The starting design is a 70-residue helical minibinder aimed at a tautomerase enzyme family protein.

Target sequence: MPVVRISIRKDLKRETKLAISDAVHRALVEEFKIPDADFWHIIDEVEPGNIIFPKEYLGVQHGENLTIVNICAAAGRTPEIKRNLFKAIHRYATANQTEVPGNDICVFLQENNGLTDYSWGNGEVQLPPHLLAKLKEMEAAK

Starting design: SSLFNETFDRVEAIPDNEEVLAVADELLDEVGALLDAGDRSPEVEEEIQQRFTTALDVILAVEEREAKAQ

Backbone model:
């Protein structure tokens, strides 16, 4: 279910971009328990100079290859689970590429309502068939 | 944190997909009861969201198991 947007310099290696995408997905499977097939990523290739950021922020030093990861996911996970996600992304990304050091991987989590806020097409909200059946049973019992 | 991780520890030990879906249904019944109680405090809203998201993720995990078993 989560949707990921990775904003990264166009002139970095394709292998780097794919490695960061794979690192985010592996971290989501491990920590958020999403299905392995639930891989919804956009790699936004950005011209050098079009990612604008401070050289230092809250004690973190930033280099030229700063990369922004936005994750849209359903609300309801605890602060500890979210911290573990950020740590897992860092661990997998730094193990599998070197162009973007860990201090340059910024991760922002945007939470919403998993019942109402996802339209997978046709201008409609789709939910798993079992969940739909259960919700219908719960409404009928009212 | 403990609800989500405890639920997944439990369901990963259950091979029968219908039993795993029953765990999701338990969580959804609890969501229904919390909604019916009418308490809209931030603490109760967080409990609703934890249970709903956990149930949704359990259901999606079963659907993946079934798709791979075809």
């Amino acid at each position: 279910m989560p949707v990921v947007r990775i904003s990264i310099r166009k002139d970095l290696k394709r292998e780097t971009k794919l490695a960061i995408s794979d690192a985010v997905h592996r971290a989501l499977v491990e920590e958020f328990k999403i299905p392995d097939a639930d891989f919804w990523h956009i790699i936004d290739e950005v011209e050098p100079g079009n990612i604008i950021f401070p050289k230092e922020y809250l004690g973190v030093q930033h280099g030229e290859n700063l990369t922004i990861v936005n994750i849209c996911a359903a609300a309801g996970r605890t602060p500890e689970i979210k911290r573990n996600l950020f740590k897992a992304i860092h661990r997998y990304a730094t193990a599998n590429q070197t162009e973007v050091p860990g201090n340059d991987i910024c991760v922002f989590l945007q939470e919403n309502n998993g019942l109402t806020d996802y339209s997978w097409g046709n201008g409609e909200v789709q939910l798993p068939p079992h969940l739909l059946a259960k919700l219908k049973e719960m409404e009928a019992a009212k | 944190s403990s609800l989500f991780n405890e639920t997944f520890d439990r369901v990963e030990a259950i091979p029968d997909n219908e039993e795993v879906l029953a765990v999701a249904d338990e969580l959804l019944d609890e969501v229904g009861a919390l909604l019916d109680a009418g308490d809209r405090s931030p603490e109760v809203e967080e409990e609703i969201q934890q249970r709903f998201t956990t149930a949704l993720d359990v259901i999606l995990a079963v659907e993946e198991r079934e798709a791979k078993a075809q």

The binder's third helix lies across several target loops, including those bearing P35, R77 and P128. Its first helix meets the target around K33 and I81, and its second rests against the target helix carrying H130, L131 and K134. All structures and outcomes described here are computed, and none has been measured. Each mutant is compared with the template, meaning the best design up to that point.

## Position 32: glycine to leucine

The first replacement is G32L, in the binder's second helix, where the glycine only grazes target M138. Predicted affinity is essentially unchanged. The leucine does pack against M138, but this extra contact at the edge of the site seems to add little, and the starting design remains the template.

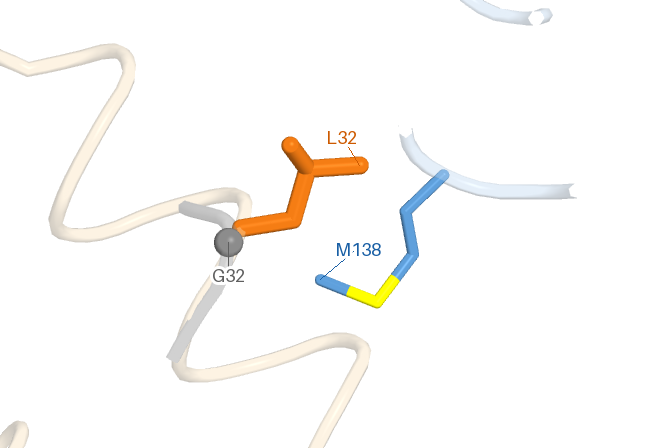
G32L beside target M138, with the old side chain in gray, the new one in orange and target residues in blue. Throughout, dashed lines are the polar contacts of just the one model drawn; the description keeps to bonds found in a majority of the models.

## Position 28: leucine to isoleucine

L28I alters a second-helix leucine that packs against target L131 and K134. The replacement is predicted to be harmless, though no improvement, and is not kept. Isoleucine holds those contacts and reaches target M138, while binder F52 loses touch with target G114 and L131. The gain and loss may offset each other.

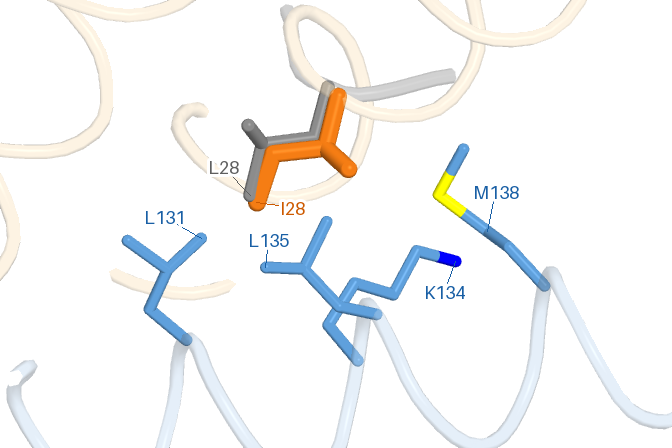
L28I with target L131, K134, L135 and M138.

## Position 5: asparagine to tyrosine

In the first helix, N5Y replaces an asparagine that just brushes target K33 and I81. This mutant is expected to enhance affinity and becomes the template. The tyrosine packs against target E31, K33 and I81, and hydrogen-bonds to N84 and to both the side chain and backbone of E31. Its long ring probably spans a gap that asparagine could not, bringing a hydroxyl within reach of polar partners.

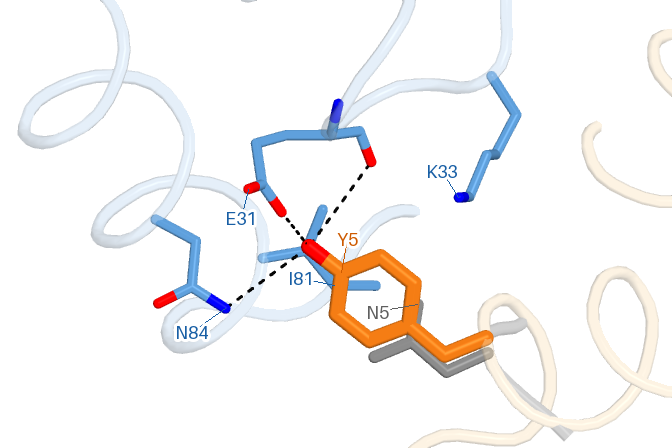
N5Y among target E31, K33, I81 and N84.

## Position 59: isoleucine to aspartate

I59D puts a charge in the third helix, where isoleucine rests on target P128, H130 and L131. The modelled interaction gets weaker, so I59 stays. Aspartate touches the same residues and adds a hydrogen bond to the L131 backbone. That bond probably cannot repay the cost of stripping water from a carboxylate beside proline and leucine.

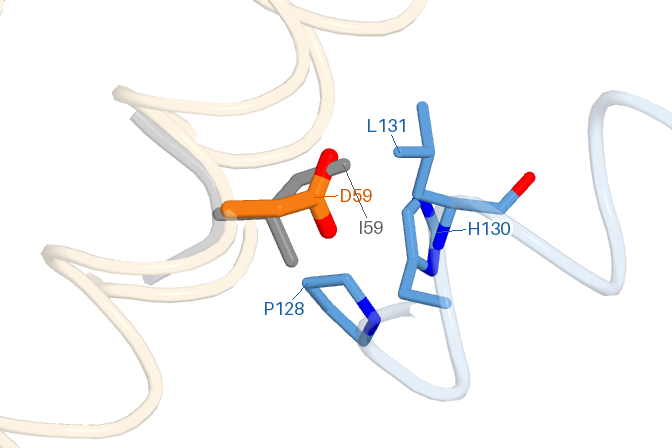
I59D against target P128, H130 and L131.

## Position 60: leucine to alanine

Binder L60, in the third helix, contacts target prolines P35 and P128, and L60A trims it to a methyl group. Predicted affinity falls sharply, and the mutant is dropped. It cannot be placed on the target with confidence, so its contacts are unknown. The leucine likely supplies an important nonpolar bridge between the two loops.

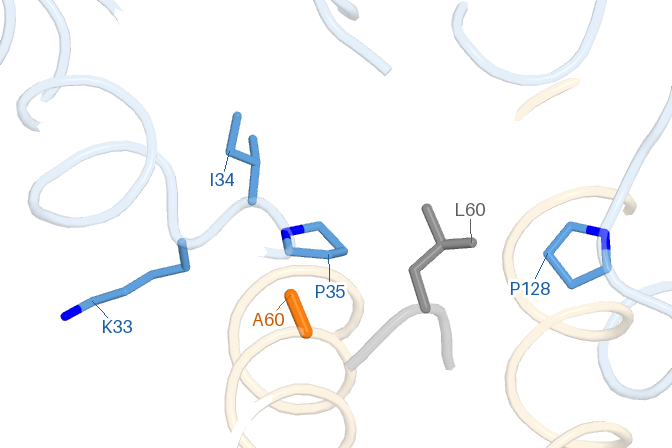
L60A, overlaid on the template's pose, near target K33, I34, P35 and P128.

## Position 53: threonine to valine

T53V swaps a hydroxyl for a methyl in the third helix, where threonine hydrogen-bonds to the backbone of target A75. The mutant comes out ahead in the prediction, making N5Y+T53V the template. Valine gives up the hydrogen bond and packs against target G76 and R77. This spot apparently suits a compact nonpolar group better than a polar one of similar shape.

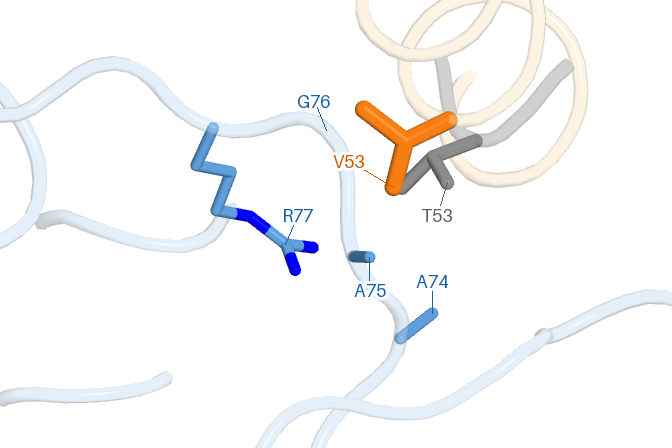
T53V beside target A74, A75, G76 and R77.

## Position 21: leucine to arginine

L21R changes a second-helix leucine that leans on target H130. The replacement is predicted to be very harmful and is discarded. Arginine finds no lasting contact with the target. Leucine probably provides a nonpolar rest for the histidine ring that a flexible, charged side chain does not.

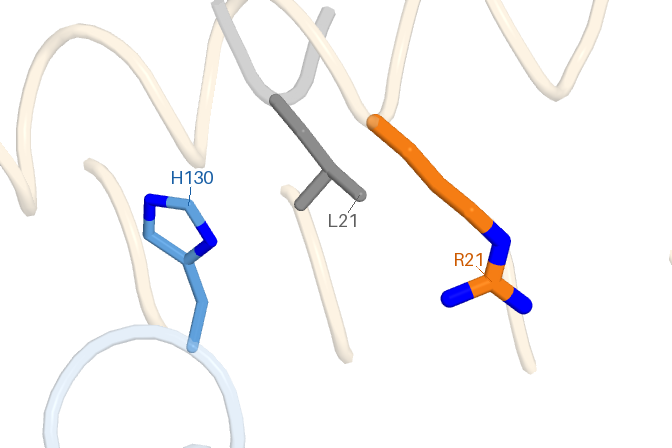
L21R near target H130.

## Position 25: aspartate to glutamate

A turn along the same helix, D25E lengthens an aspartate that hydrogen-bonds to target H130 and packs against K134. This is expected to reduce affinity, and D25 is retained. Glutamate still touches K134 but loses the H130 bond, and new contacts from binder E63 to target P129 and H130 do not compensate. The charge is the same, so the shorter reach of aspartate seems to be what matters.

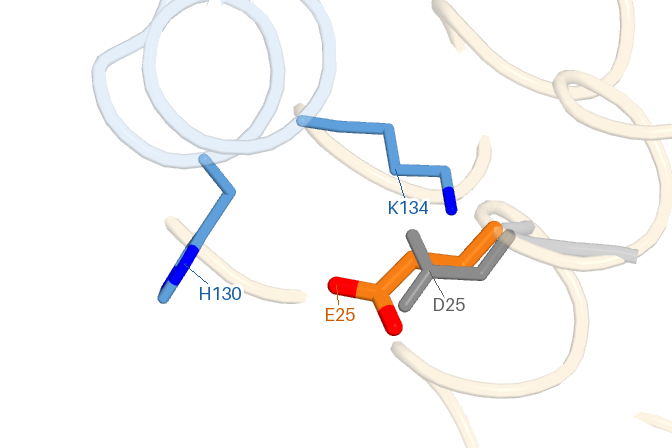
D25E with target H130 and K134.

## Position 60: leucine to tyrosine

L60Y places an aromatic ring where the binder's leucine meets target P35 and P128. The mutant comes out behind in the prediction, and the leucine stays. Tyrosine keeps both prolines and reaches target M1, but nearby packing shifts: binder F52 loses target G114 and L131, while binder L56 picks up G114. Taken with L60A, this suggests a space best filled by a medium-sized nonpolar side chain.

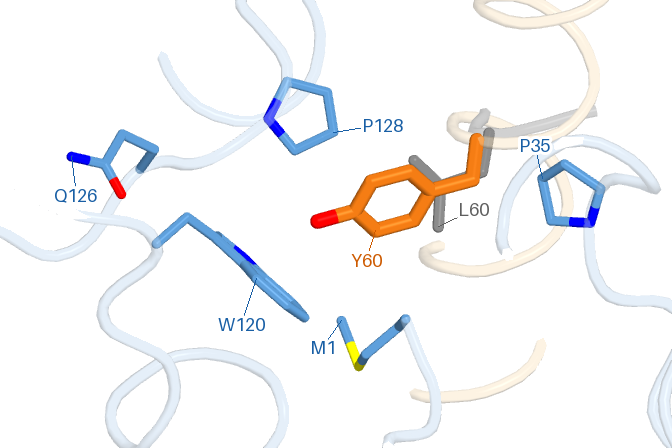
L60Y among target M1, P35, W120, Q126 and P128.

## Position 53: valine to phenylalanine

V53F enlarges the valine that sits against target G76 and R77. The modelled interaction gets much weaker, so valine is kept. Phenylalanine touches target A75 and G76 but not R77. Binder F52 also loses target G114 and L131, and binder L60 loses P35. The ring probably props the third helix away from the target, so being nonpolar is not enough here.

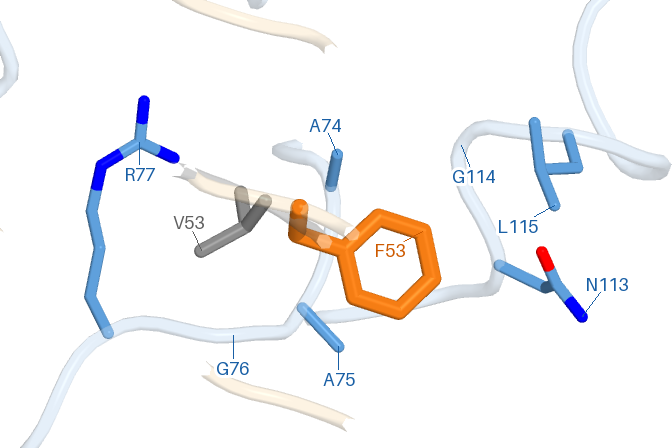
V53F with target A74 to R77 and N113 to L115.

## Position 5: tyrosine to asparagine

Y5N restores the binder's original residue, removing a tyrosine that now hydrogen-bonds to target E31 and N84 and packs on I81. Predicted affinity falls, and Y5 remains. Asparagine again only skims target K33 and I81. The reversal supports the idea that the tyrosine's reach is still useful with V53 present.

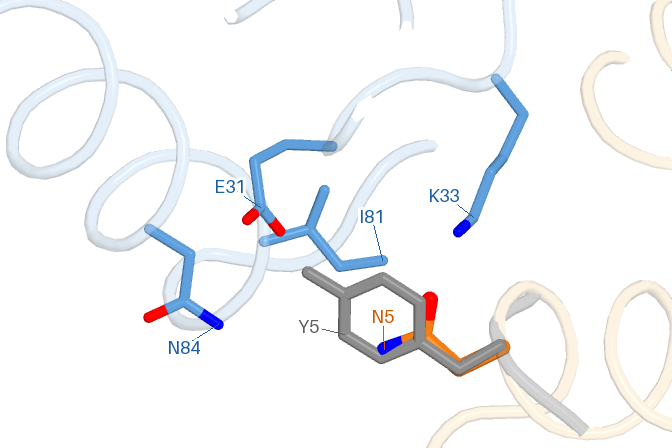
Y5N beside target E31, K33, I81 and N84.

## Position 4: phenylalanine to glutamate

Next door in the first helix, F4E replaces a ring that packs against target F32, K33 and I81. The prediction shows no clear difference, and the template is unchanged. Glutamate loses F32 but still lies against K33 and I81, while binder Q50 gains contact with target T78. The methylene groups of glutamate may stand in for part of the ring, with its charge tolerated near the lysine.

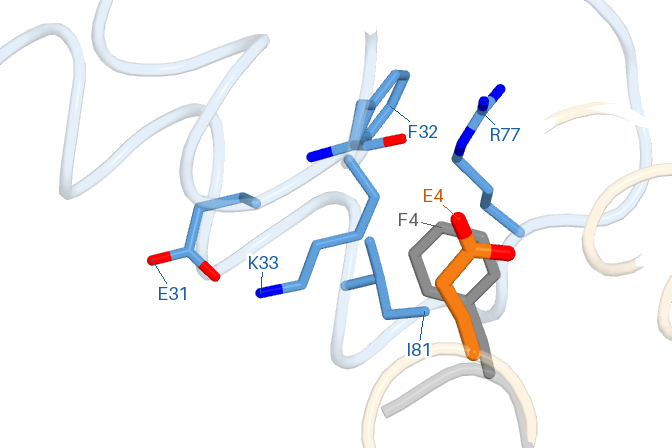
F4E among target E31, F32, K33, R77 and I81.

## Position 50: glutamine to aspartate

Q50D shortens and charges a third-helix residue that is only in light contact with target G76 and T78. The replacement is expected to reduce affinity greatly and is set aside. Aspartate still grazes G76, and so small a contact change does not explain the result. Its poorer tendency to form a helix, or the added charge, might contribute.

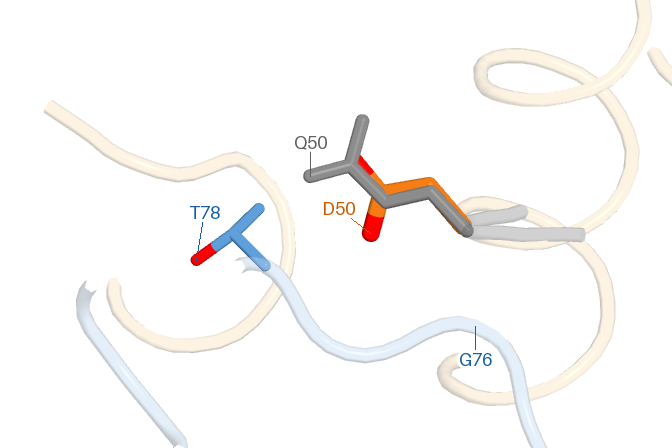
Q50D near target G76 and T78.

## Position 28: isoleucine in the current template

L28I is now made in the N5Y+T53V template, where the leucine still packs against target L131 and K134. This time the mutant comes out far behind in the prediction, and it is not carried forward. No reliable bound arrangement emerges, so contacts cannot account for the difference. Isoleucine branches closer to the backbone and may be a marginal fit, tolerated in one background but not another.

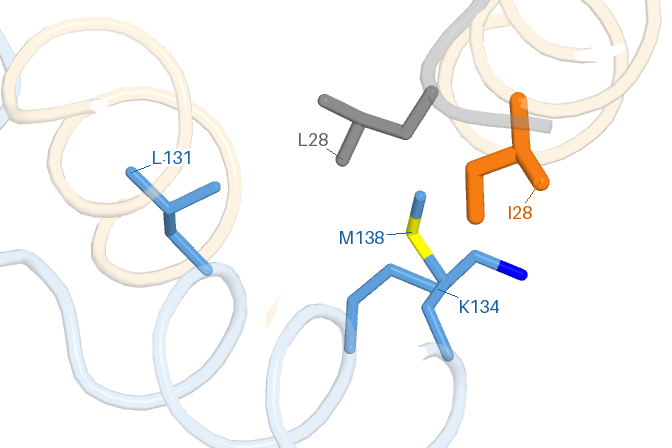
L28I, superimposed on the template's pose, with target L131, K134 and M138.

## Position 57: aspartate to tyrosine

D57Y removes a salt bridge between the binder's third helix and target R77. The replacement is predicted to be helpful, and the template becomes N5Y+T53V+D57Y. Tyrosine packs against target I34, P35 and R77. The gain could come from that packing, or from removing a charge that is costly to bury at the interface.

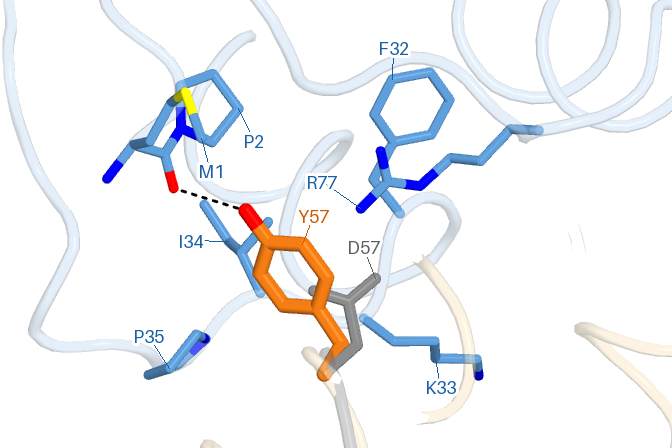
D57Y with nearby target residues, including I34, P35 and R77.

## Position 57: tyrosine to alanine

Y57A takes away the ring that rests on target I34, P35 and R77. Predicted affinity holds about level, and tyrosine stays in the template. Alanine only brushes target K33, while binder E64 gains packing against target D36. Since the ring can go at little apparent cost, the earlier gain may owe more to losing aspartate than to adding tyrosine.

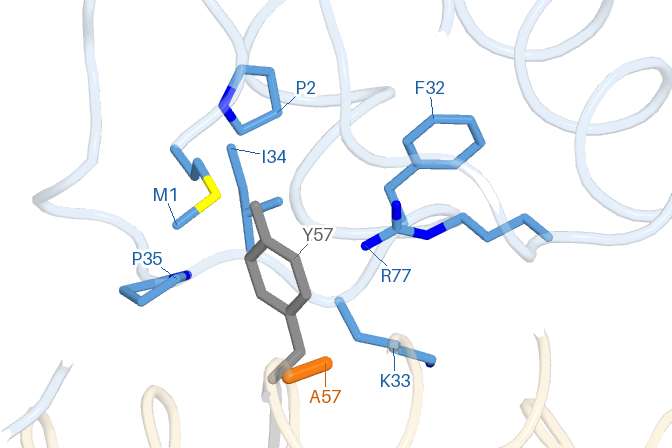
Y57A with nearby target residues, including K33, I34, P35 and R77.

## Position 63: glutamate to aspartate

E63D shortens a residue late in the third helix that lightly touches target P128 and P129. The modelled interaction is about as strong as before, and the replacement is not adopted. Aspartate retains a faint contact with P128. Neither side chain engages the target closely, which probably explains the indifference.

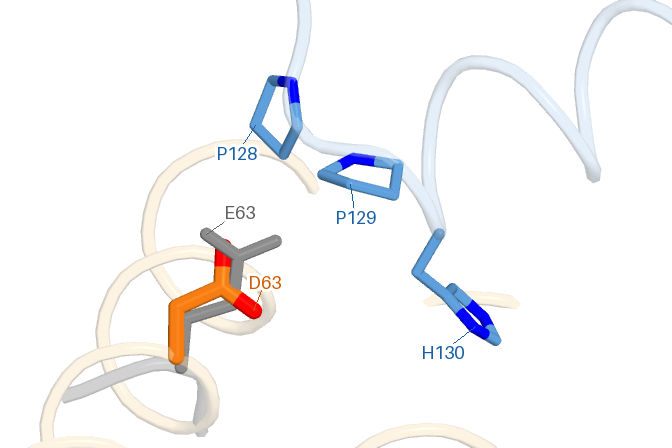
E63D beside target P128, P129 and H130.

## Position 12: glutamate to threonine

In the first helix, E12T replaces a glutamate that forms a salt bridge with target K33. The mutant is predicted to be harmless but offers no gain, so E12 stays. Threonine makes no persistent target contact. The salt bridge likely contributes little, as is common when water competes for both charges.

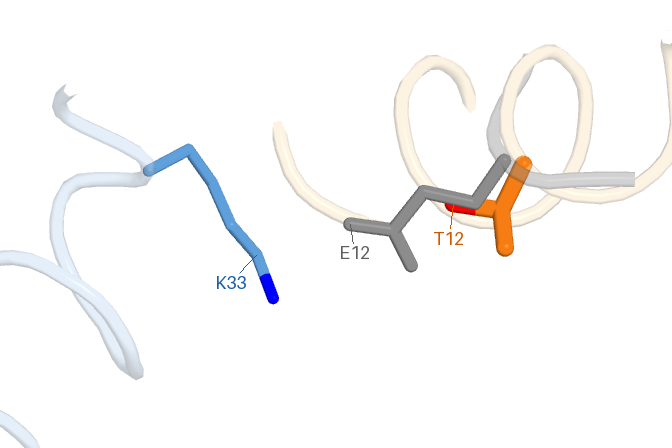
E12T near target K33.

## Position 4: phenylalanine to aspartate

F4D replaces the binder ring that, in this template, contacts target F32, K33, R77 and I81. Predicted affinity drops steeply, and F4 is kept. Aspartate touches only I81, while binder F52 loses target G114 and binder V53 loses R77. It may be too short to preserve the packing that glutamate managed, although the two were tested in different templates.

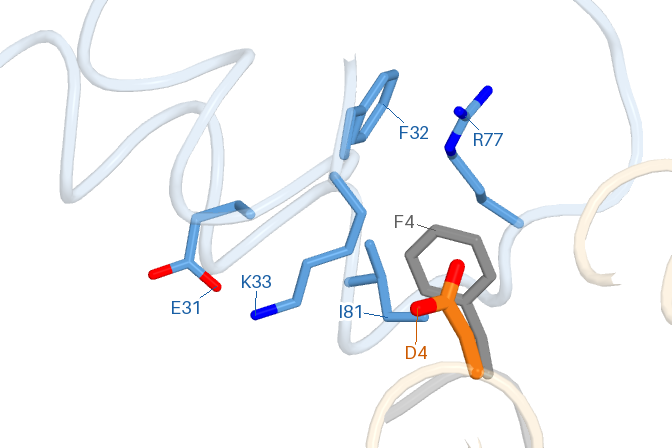
F4D among target E31, F32, K33, R77 and I81.

## The resulting design

The best design overall is N5Y+T53V+D57Y. It comes out far ahead of the starting design in the prediction, and its interface is modelled with confidence.

Final design: SSLFYETFDRVEAIPDNEEVLAVADELLDEVGALLDAGDRSPEVEEEIQQRFVTALYVILAVEEREAKAQ

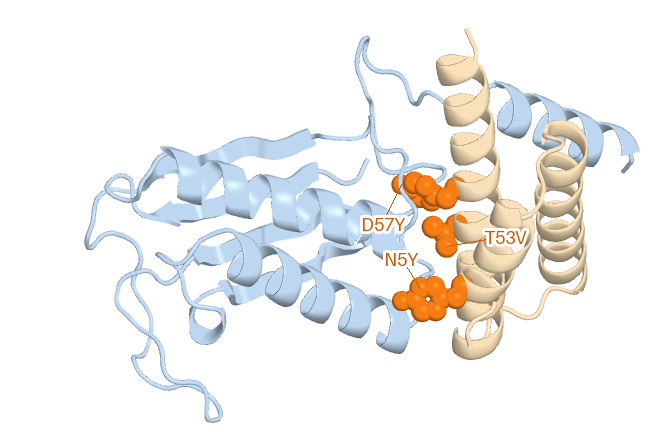
The final complex, with the target in pale blue, the binder in pale orange and the side chains that differ from the start as orange spheres.

## What this target wants

The predictions favor well-fitted nonpolar side chains along the binder's third helix: a compact valine at 53 against target G76 and R77, isoleucine at 59 against H130 and L131, and leucine at 60 between P35 and P128. Position 57 appears to prefer an uncharged residue, large or small. Binder F52 was never replaced, but its packing around target G114 and L131 erodes in several mutants that fare poorly.

On the second helix, the predictions favor L21 and the short, hydrogen-bonding D25 at target H130, with leucine the safer choice at 28. On the first, they favor tyrosine at 5, reaching target E31 and N84, and a side chain at 4 long enough to pack against K33 and I81. Binder positions 12, 32 and 63 tolerate the replacements tried.

The changes the predictions argue against are aspartate at binder positions 4, 50, 57 and 59, arginine at 21, glutamate at 25, bulky rings at 53 and 60, and trimming 60 to alanine. Across this site, they tend to favor side chains of fitting size and polarity over those that merely add a contact or a salt bridge.